Editing a minibinder against an aminotransferase class V protein

The target is an aminotransferase class V domain-containing protein from Paenibacillaceae.

Target sequence: MKSLVDKSLFLGLDCCTWLYSGAETPTLRGSLDAVNEYLHRRSKGPLGRERNSLVEAVCKQNVASLLHGRAEDVALISNTSEAIGIIAGSIPFRQGDNIVINTLEFPSGVLPWLGLQQKGVEVRVVGHTNWQVSIEDILAQVDHRTRLVMTSHVSYMSGSRMDYRRLYQSLKKTDALLLLDVTQSMGVVPVYLEDTDFIVCSSYKWLLSIHGAGILAVNQSDRVRDLVFRTPGWRSIQEQFGPSRFETYTLHEDARRYERGFPSYPSLYSLAYSTGFLVEIGIENIESHVLQLGEELIEQMRTRGYEVMTPDEQSLRAGNISFVCDQGSRVAESLQQKDVYVWGGDGRVRASLHLFNDSADVEKLIELLPDPSSLN

Starting binder: MSEKELEGIKKRIKAHNKLFKILLEGIIEEVSKEEAKKALEEYEKIKKETGYPLSPLYKIVKKEVEKKS

Computed backbone of the complex, before any changes:
Amino acid sequence: MKSLVDKSLFLGLDCCTWLYSGAETPTLRGSLDAVNEYLHRRSKGPLGRERNSLVEAVCKQNVASLLHGRAEDVALISNTSEAIGIIAGSIPFRQGDNIVINTLEFPSGVLPWLGLQQKGVEVRVVGHTNWQVSIEDILAQVDHRTRLVMTSHVSYMSGSRMDYRRLYQSLKKTDALLLLDVTQSMGVVPVYLEDTDFIVCSSYKWLLSIHGAGILAVNQSDRVRDLVFRTPGWRSIQEQFGPSRFETYTLHEDARRYERGFPSYPSLYSLAYSTGFLVEIGIENIESHVLQLGEELIEQMRTRGYEVMTPDEQSLRAGNISFVCDQGSRVAESLQQKDVYVWGGDGRVRASLHLFNDSADVEKLIELLPDPSSLN
Amino acid sequence: MSEKELEGIKKRIKAHNKLFKILLEGIIEEVSKEEAKKALEEYEKIKKETGYPLSPLYKIVKKEVEKKS
Repeated sequence: MKSLVDKSLFLGLDCCTWLYSGAETPTLRGSLDAVNEYLHRRSKGPLGRERNSLVEAVCKQNVASLLHGRAEDVALISNTSEAIGIIAGSIPFRQGDNIVINTLEFPSGVLPWLGLQQKGVEVRVVGHTNWQVSIEDILAQVDHRTRLVMTSHVSYMSGSRMDYRRLYQSLKKTDALLLLDVTQSMGVVPVYLEDTDFIVCSSYKWLLSIHGAGILAVNQSDRVRDLVFRTPGWRSIQEQFGPSRFETYTLHEDARRYERGFPSYPSLYSLAYSTGFLVEIGIENIESHVLQLGEELIEQMRTRGYEVMTPDEQSLRAGNISFVCDQGSRVAESLQQKDVYVWGGDGRVRASLHLFNDSADVEKLIELLPDPSSLN
Repeated sequence: MSEKELEGIKKRIKAHNKLFKILLEGIIEEVSKEEAKKALEEYEKIKKETGYPLSPLYKIVKKEVEKKS
């Protein structure tokens, strides 16, 4: 299988085997050019500011296209931790309410909810089986006091992919909102805003951008009408300089209400380019490519005797392929010395496949992996 | 993926890069106005030939070109 694009579109990708996309991706040359242009435009005074608004609009519309939503549903903020904090602060939780999370989540999807326990909110934690969290086990924890279910579309740990659309069909019959973290899925597999209440996403992984921009998307419906946002900034409101600005304010009616101040424009310039790049390739093409490469990698990993944490079935995974490795950090360091980049630690090695990976990358990893018996 | 589909991706990325550069450099600069019109036409042709919808970037650049008339 061949890369979907020429690897020279990325800085330095011809000099390595990059299987690290679940942590960070190589820089697109077009993103580098975009950031450089932002910096030049800053030196042009008021004339440079008009480009910021246009780039922001392109970015929001590209993000909306990737989410099958509207630009009005998208807030561009600093990171997913901020997005989750905004959601946690906007839901009017009461004593005796509960929140459902699971054991495959990253700390940003756990810590804000633990902080609510002192207010009498119960945090229910669903365990995983064979490195997957079942929708049935999530729903078994949902009752009339459940205010929120939070889960990842694709796990950063196991690489398992949840059918959140089926989960949401059940949750829509209840008052429980769905917060979907798509950090490990957006840019590599399809995501539909209409099948969840909130989406949060980092931009510096599968979206091929840089740190400093995060996505919060809200499916505007009656389900979210009771949210209360009490921490606005100057961009959150309809009239920043109106005559009553010292007495009252009116929030934007759309997701712009969550945008408190100016974003990191260099990050938005990069993200506007990279989301357009993904749109032009087509997510369906990226998904098919990545799932086929993943099948090759999983088969060869099992032949080498590794325990694969990620499901074999293509509908149950995306770009992350994780396998059990107690010495994961040492294996990753050894591979790095051979210019093969993977993530390793916490009892695993994770190889991440994106649009620019090919069969040669998979073969190189398999050649260089030690026998599992040599690691005991 | 077929060689034709890979060539289609390559063409779309090339056309995207032209439009994105035009957005960044501004259509006010004399050189970009005529290039912008040509880039918009080429982009439309490639998207039609490959069966892909017009992007948000295309729509925004087109509006900017029409304003500068």

All structures and outcomes here are computed predictions, and none comes from experiment.

Q: Could I13V, L23R and S55Y give the binder a tighter hold on the target?

A: No, the predicted hold is far looser. In the starting binder, Ile13 rests on target Leu9, Phe277 and Ile281, Leu23 on target Leu54, Val55 and Val58, and Ser55 grazes target Glu280. The mutant cannot be placed reliably. A charged arginine may suit that nonpolar patch poorly, though any of the edits could contribute.

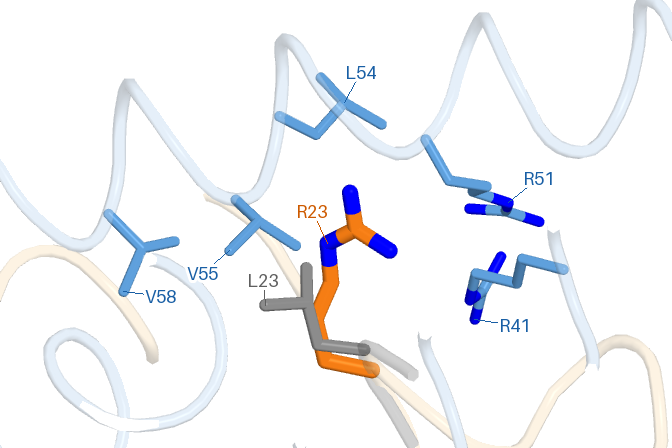
Binder edit L23R near target Arg51, Leu54, Val55 and Val58, with the old side chain gray, the new one orange and target residues blue. Dashes in these pictures mark polar contacts in a single prediction; the text goes by what most predictions agree on, which may be fewer bonds.

Q: Is the I13K, L23Q mutant a weaker or stronger partner for the target?

A: Much weaker, the prediction suggests, again with no trustworthy binding arrangement. Both edits put polar side chains where the binder met nonpolar target surface, and burying them is probably costly. The starting design remains the running best.

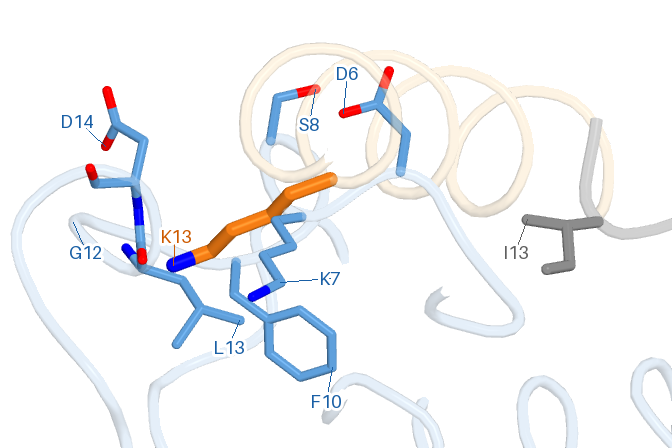
I13K, with the mutant laid onto the earlier design's pose, near target Asp6, Lys7, Ser8 and Phe10.

Q: Can E29V with E64L be regarded as beneficial for engaging the target?

A: No, the pair is predicted to be highly detrimental. Binder Val29 gives up the salt bridge from Glu29 to target Arg41. Binder Leu64 still meets target Leu54 and removes a like charge near target Glu50, so the lost bridge is the likelier cause.

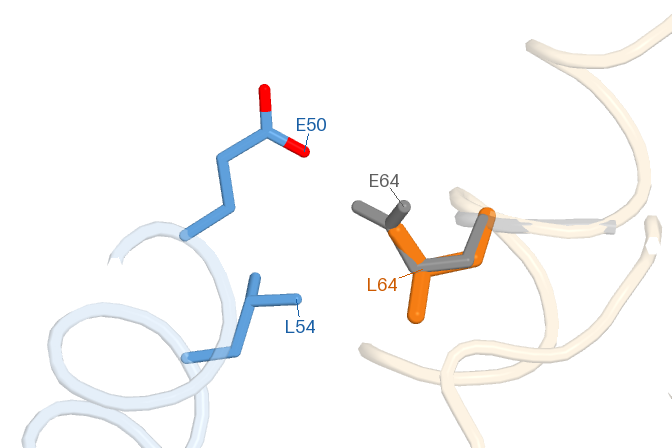
E64L beside target Glu50 and Leu54.

Q: How does the E25V mutant bind compared with the running best?

A: It is predicted to bind far more weakly. The backbone of binder Glu25 hydrogen-bonds to target Arg41, whereas Val25 instead leans on target Glu37. A new salt bridge from binder Glu29 to target Lys44 does not compensate. Valine branches close to the backbone and may disturb the helix here.

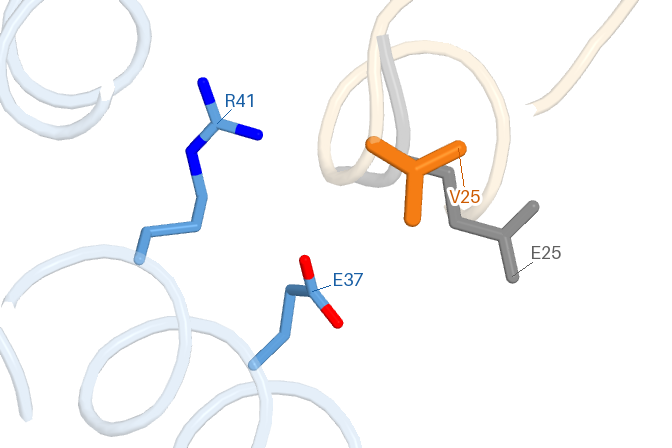
E25V beside target Glu37 and Arg41.

Q: Could K33V tighten the binder's hold?

A: Yes, a tighter hold is predicted. Neither lysine nor valine at this position in the binder's second helix makes lasting contact with the target, so the contacts do not explain the gain. K33V joins the running best.

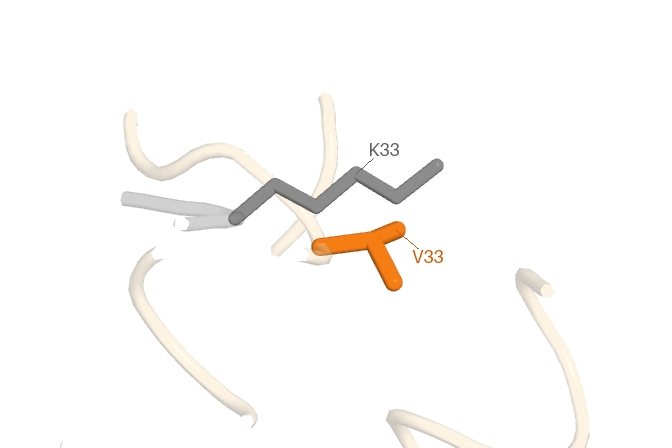
K33V, with no target residue close enough to be drawn.

Q: Does Y43N make the binder a weaker or stronger partner?

A: Much weaker, by prediction. Tyr43, in the binder's second helix, lies against target Glu280 and hydrogen-bonds to it. With asparagine, no dependable complex emerges. The shorter side chain probably cannot reach as far, and the lost ring may also have supported the binder's fold.

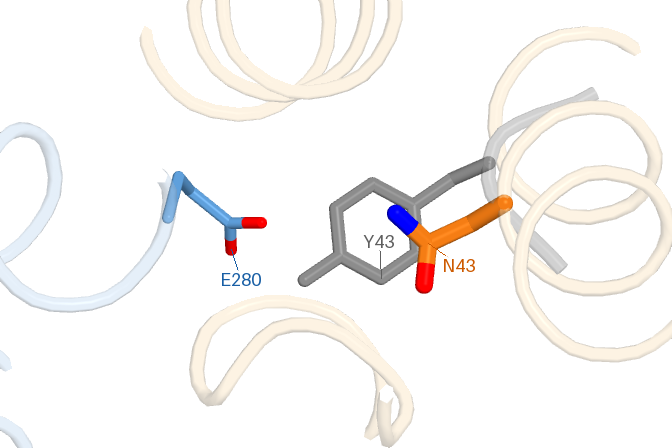
Y43N beside target Glu280.

Q: Are L6M, R12N and I60L together beneficial for engaging the target?

A: No, they are computed to be very detrimental. Binder Met6 keeps the contact with target Leu4, but Asn12 only brushes target Glu280, whose backbone Arg12 hydrogen-bonded. Binder Leu60 retains target Val58 while losing Ala57, and binder Tyr52 loses its bond to target Glu284. No single edit can be blamed.

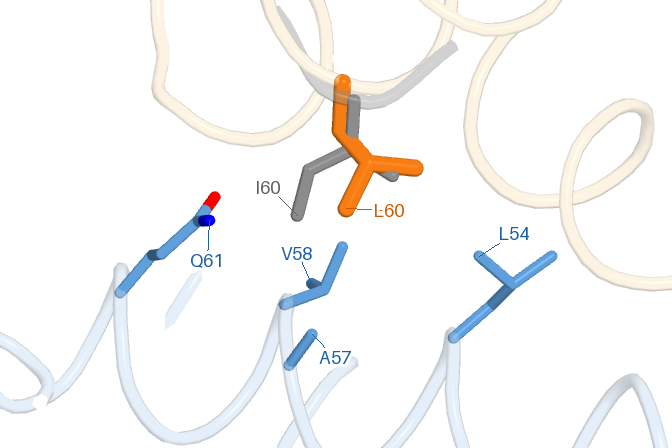
I60L among target Leu54, Ala57, Val58 and Gln61.

Q: How does the L6V, E30T, P56K mutant compare with the running best?

A: Its modelled binding is far weaker. Binder Val6 no longer reaches target Leu4, and Thr30, in a loop, forfeits the salt bridges from Glu30 to target Arg41 and Lys44. Binder Lys56 touches target Gln61 as proline did. Lost packing and lost charge pairing may both matter.

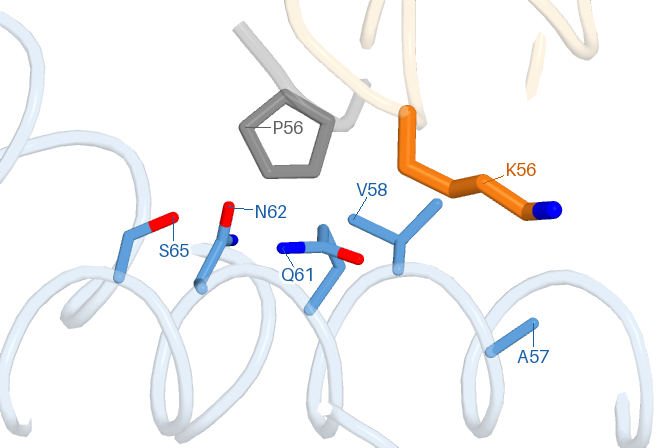
P56K near target Val58, Gln61 and Asn62.

Q: Could E3K, H16Y and L24V give the binder a firmer grip?

A: No, a far looser grip is predicted. In the binder's first helix, Lys3 loses the salt bridge to target Lys2, and the shorter Val24 loses target Ala34 and a backbone bond to Arg51. Binder Glu29 also parts from target Arg41 and Arg51. Binder Tyr16 adds hydrogen bonds to the backbone of target Ala272 and Tyr273, apparently too little to offset these losses.

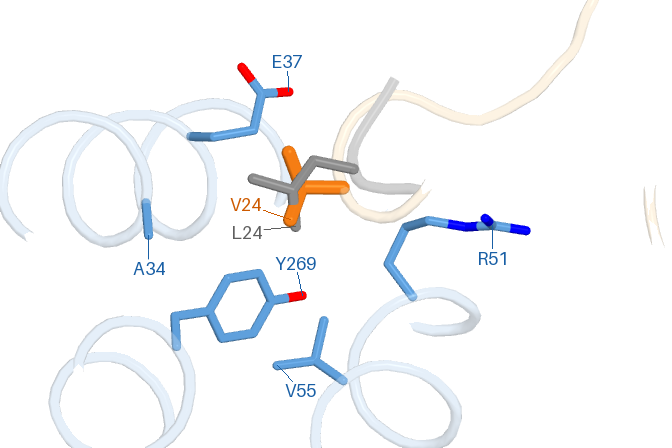
L24V among target Ala34, Glu37, Arg51 and Tyr269.

Q: Is the N17S, E25K, G51N mutant a weaker or stronger partner?

A: Stronger, it appears from the prediction, and all three edits are carried forward. Binder Ser17 preserves the hydrogen bond to target Tyr273, while binder position 51 still makes no stable contact. Binder Lys25 forms a salt bridge with target Glu37 and, unlike the earlier valine, keeps the backbone bond to Arg41. That charge match plausibly helps, though it is not tested alone, and binder His16 also gains bonds to the target backbone.

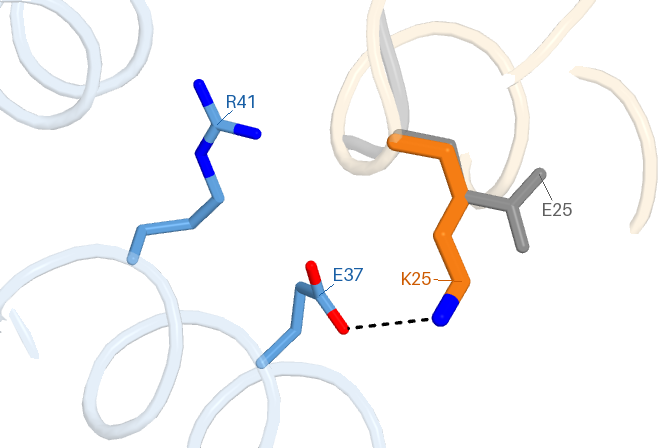
E25K beside target Glu37 and Arg41.

Q: Can Y52R, S55Q and P56V be counted as beneficial?

A: No, they are predicted to do great harm. In the running best, binder Tyr52 hydrogen-bonds to target Glu284 and Asn285, Ser55 skims target Glu280, and Pro56 meets target Gln61. The mutant has no reliable placement. Losing the tyrosine's bonds or reshaping the entry to the third helix could be responsible.

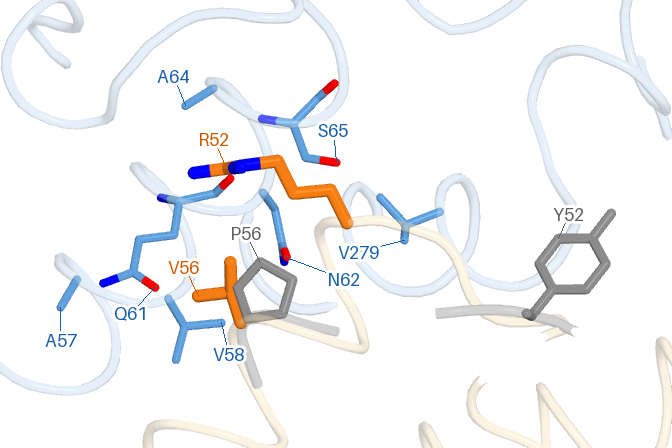
Y52R and P56V, with the mutant laid onto the earlier design's pose, near target Val58, Gln61, Asn62 and Val279.

Q: How does the M1E, F20K mutant bind relative to the running best?

A: It is expected to bind much more weakly. Binder Phe20 nestles against target Ala34, Ala272 and Tyr273, of which Lys20 keeps only Tyr273. Binder Lys25 also loses its bridge to target Glu37. Binder Glu1 stays on target Leu4 and trades Asn285 for a hydrogen bond to His289. Replacing a well-packed ring with a charge seems the larger problem.

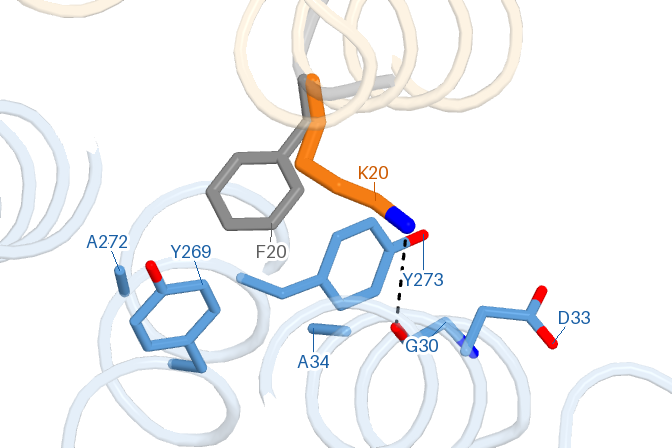
F20K among target Ala34, Tyr269, Ala272 and Tyr273.

Q: Could I60Q give the binder a tighter hold?

A: No, the computed hold is looser. Ile60, in the binder's third helix, covers target Ala57 and Val58, while glutamine keeps only Val58. Target Arg51 also switches its salt bridge from binder Glu29 to Glu64. This lone edit suggests that the patch prefers a nonpolar side chain.

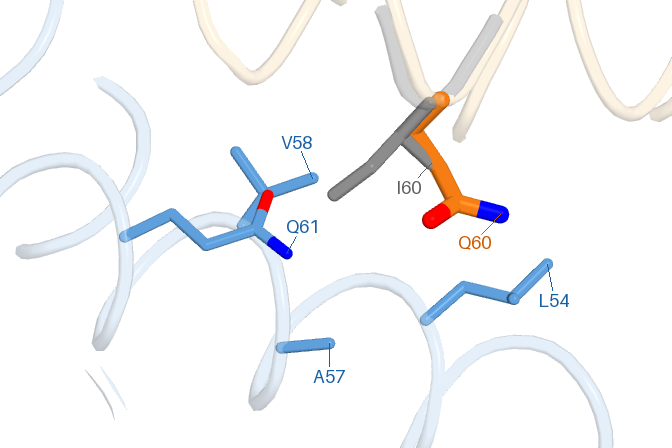
I60Q among target Leu54, Ala57, Val58 and Gln61.

Q: Is the M1E, E30K mutant a weaker or stronger partner?

A: Far weaker, as modelled. This time binder Glu1 makes no lasting contact, abandoning target Leu4 and Asn285. Binder Lys30 replaces salt bridges to target Arg41 and Lys44 with a positive charge near Lys44. Repulsion is a reasonable suspect, but the edits are not separated.

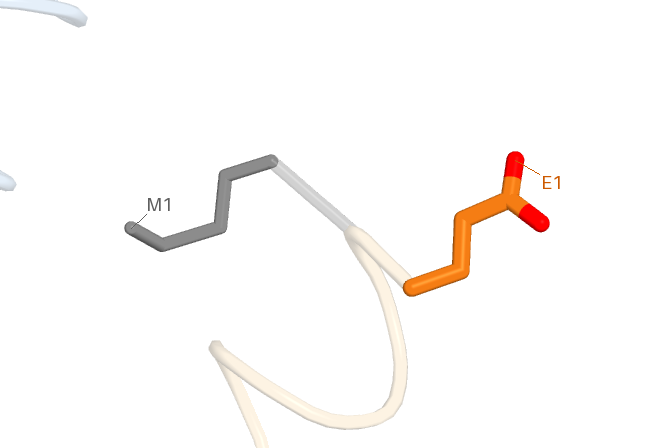
M1E, with the old binder laid onto the new pose and no target residue near enough to be drawn.

Q: Can H16S with L57I be regarded as beneficial for engaging the target?

A: Yes, the pair is predicted to be beneficial, and both join the running best. Binder Ser16 touches only target Glu280, giving up the histidine's contacts with Tyr273, Gly276 and Phe277. Binder Ile57 meets target Val58 as leucine did. Binder Arg12 and Ile13 shed some packing, but Arg12 gains a bond to the backbone of target Ile281, Phe20 reaches target Val58, and Ser55 bonds to target Glu280. Perhaps the smaller serine lets the binder settle differently.

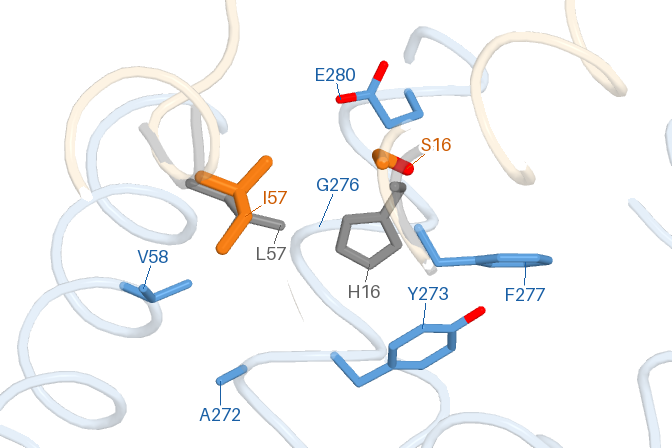
H16S and L57I near target Val58, Tyr273, Phe277 and Glu280.

Q: How does the L24K, E64V mutant bind compared with the running best?

A: Its predicted binding is far weaker. Binder Lys24 keeps the leucine's contacts with target Ala34, Glu37, Arg51 and Tyr269, and Val64 still meets target Leu54, so these contacts explain little. Binder Lys25 does lose its salt bridge to target Glu37, and partly burying the new lysine may be costly.

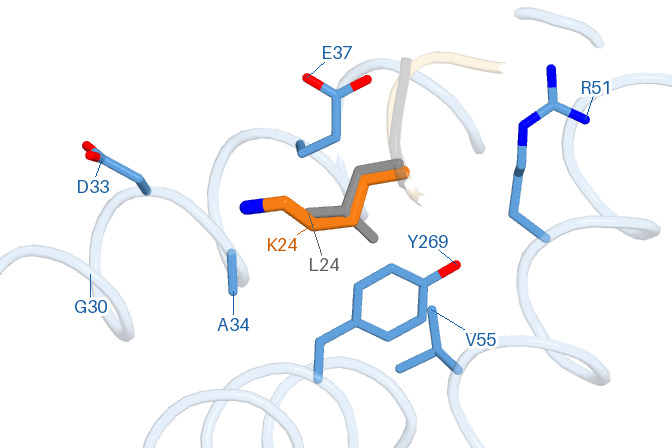
L24K among target Ala34, Glu37, Arg51 and Tyr269.

The overall best design carries H16S, N17S, E25K, K33V, G51N and L57I. It is predicted to bind far better than the start, with a confidently modelled interface.

Final binder: MSEKELEGIKKRIKASSKLFKILLKGIIEEVSVEEAKKALEEYEKIKKETNYPLSPIYKIVKKEVEKKS

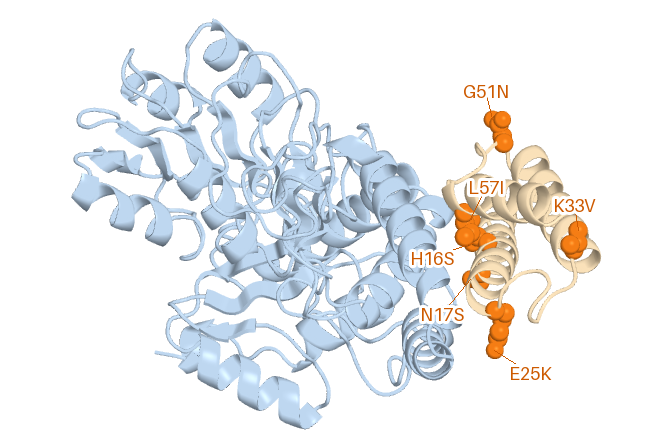
The whole final complex, with the target pale blue, the binder pale orange and side chains that differ from the start as orange spheres.

What does this target want from a binder? The predictions favor nonpolar side chains along the binder's first helix: Ile13 against target Phe277 and Ile281, Phe20 against target Ala34, Val58, Ala272 and Tyr273, Leu23 against target Leu54, and Leu24 against target Ala34 and Tyr269. From the third helix, binder Ile57 and Ile60 cover target Val58.

Around that core, they favor matched charges and hydrogen bonds. Acidic binder residues 29 and 30 face the target's basic Arg41, Lys44 and Arg51, while binder Lys25 pairs with target Glu37. Binder Arg12, Tyr43, Lys47 and Ser55 engage target Glu280, and binder Tyr52 bonds to target Glu284 and Asn285. Small serines suffice at binder positions 16 and 17.

The single edits argue against valine at binder position 25, asparagine at 43 and glutamine at 60. Less directly, the combined edits argue against polar or charged residues at 13, 20, 23 and 24, and against removing the acids at 29 and 30.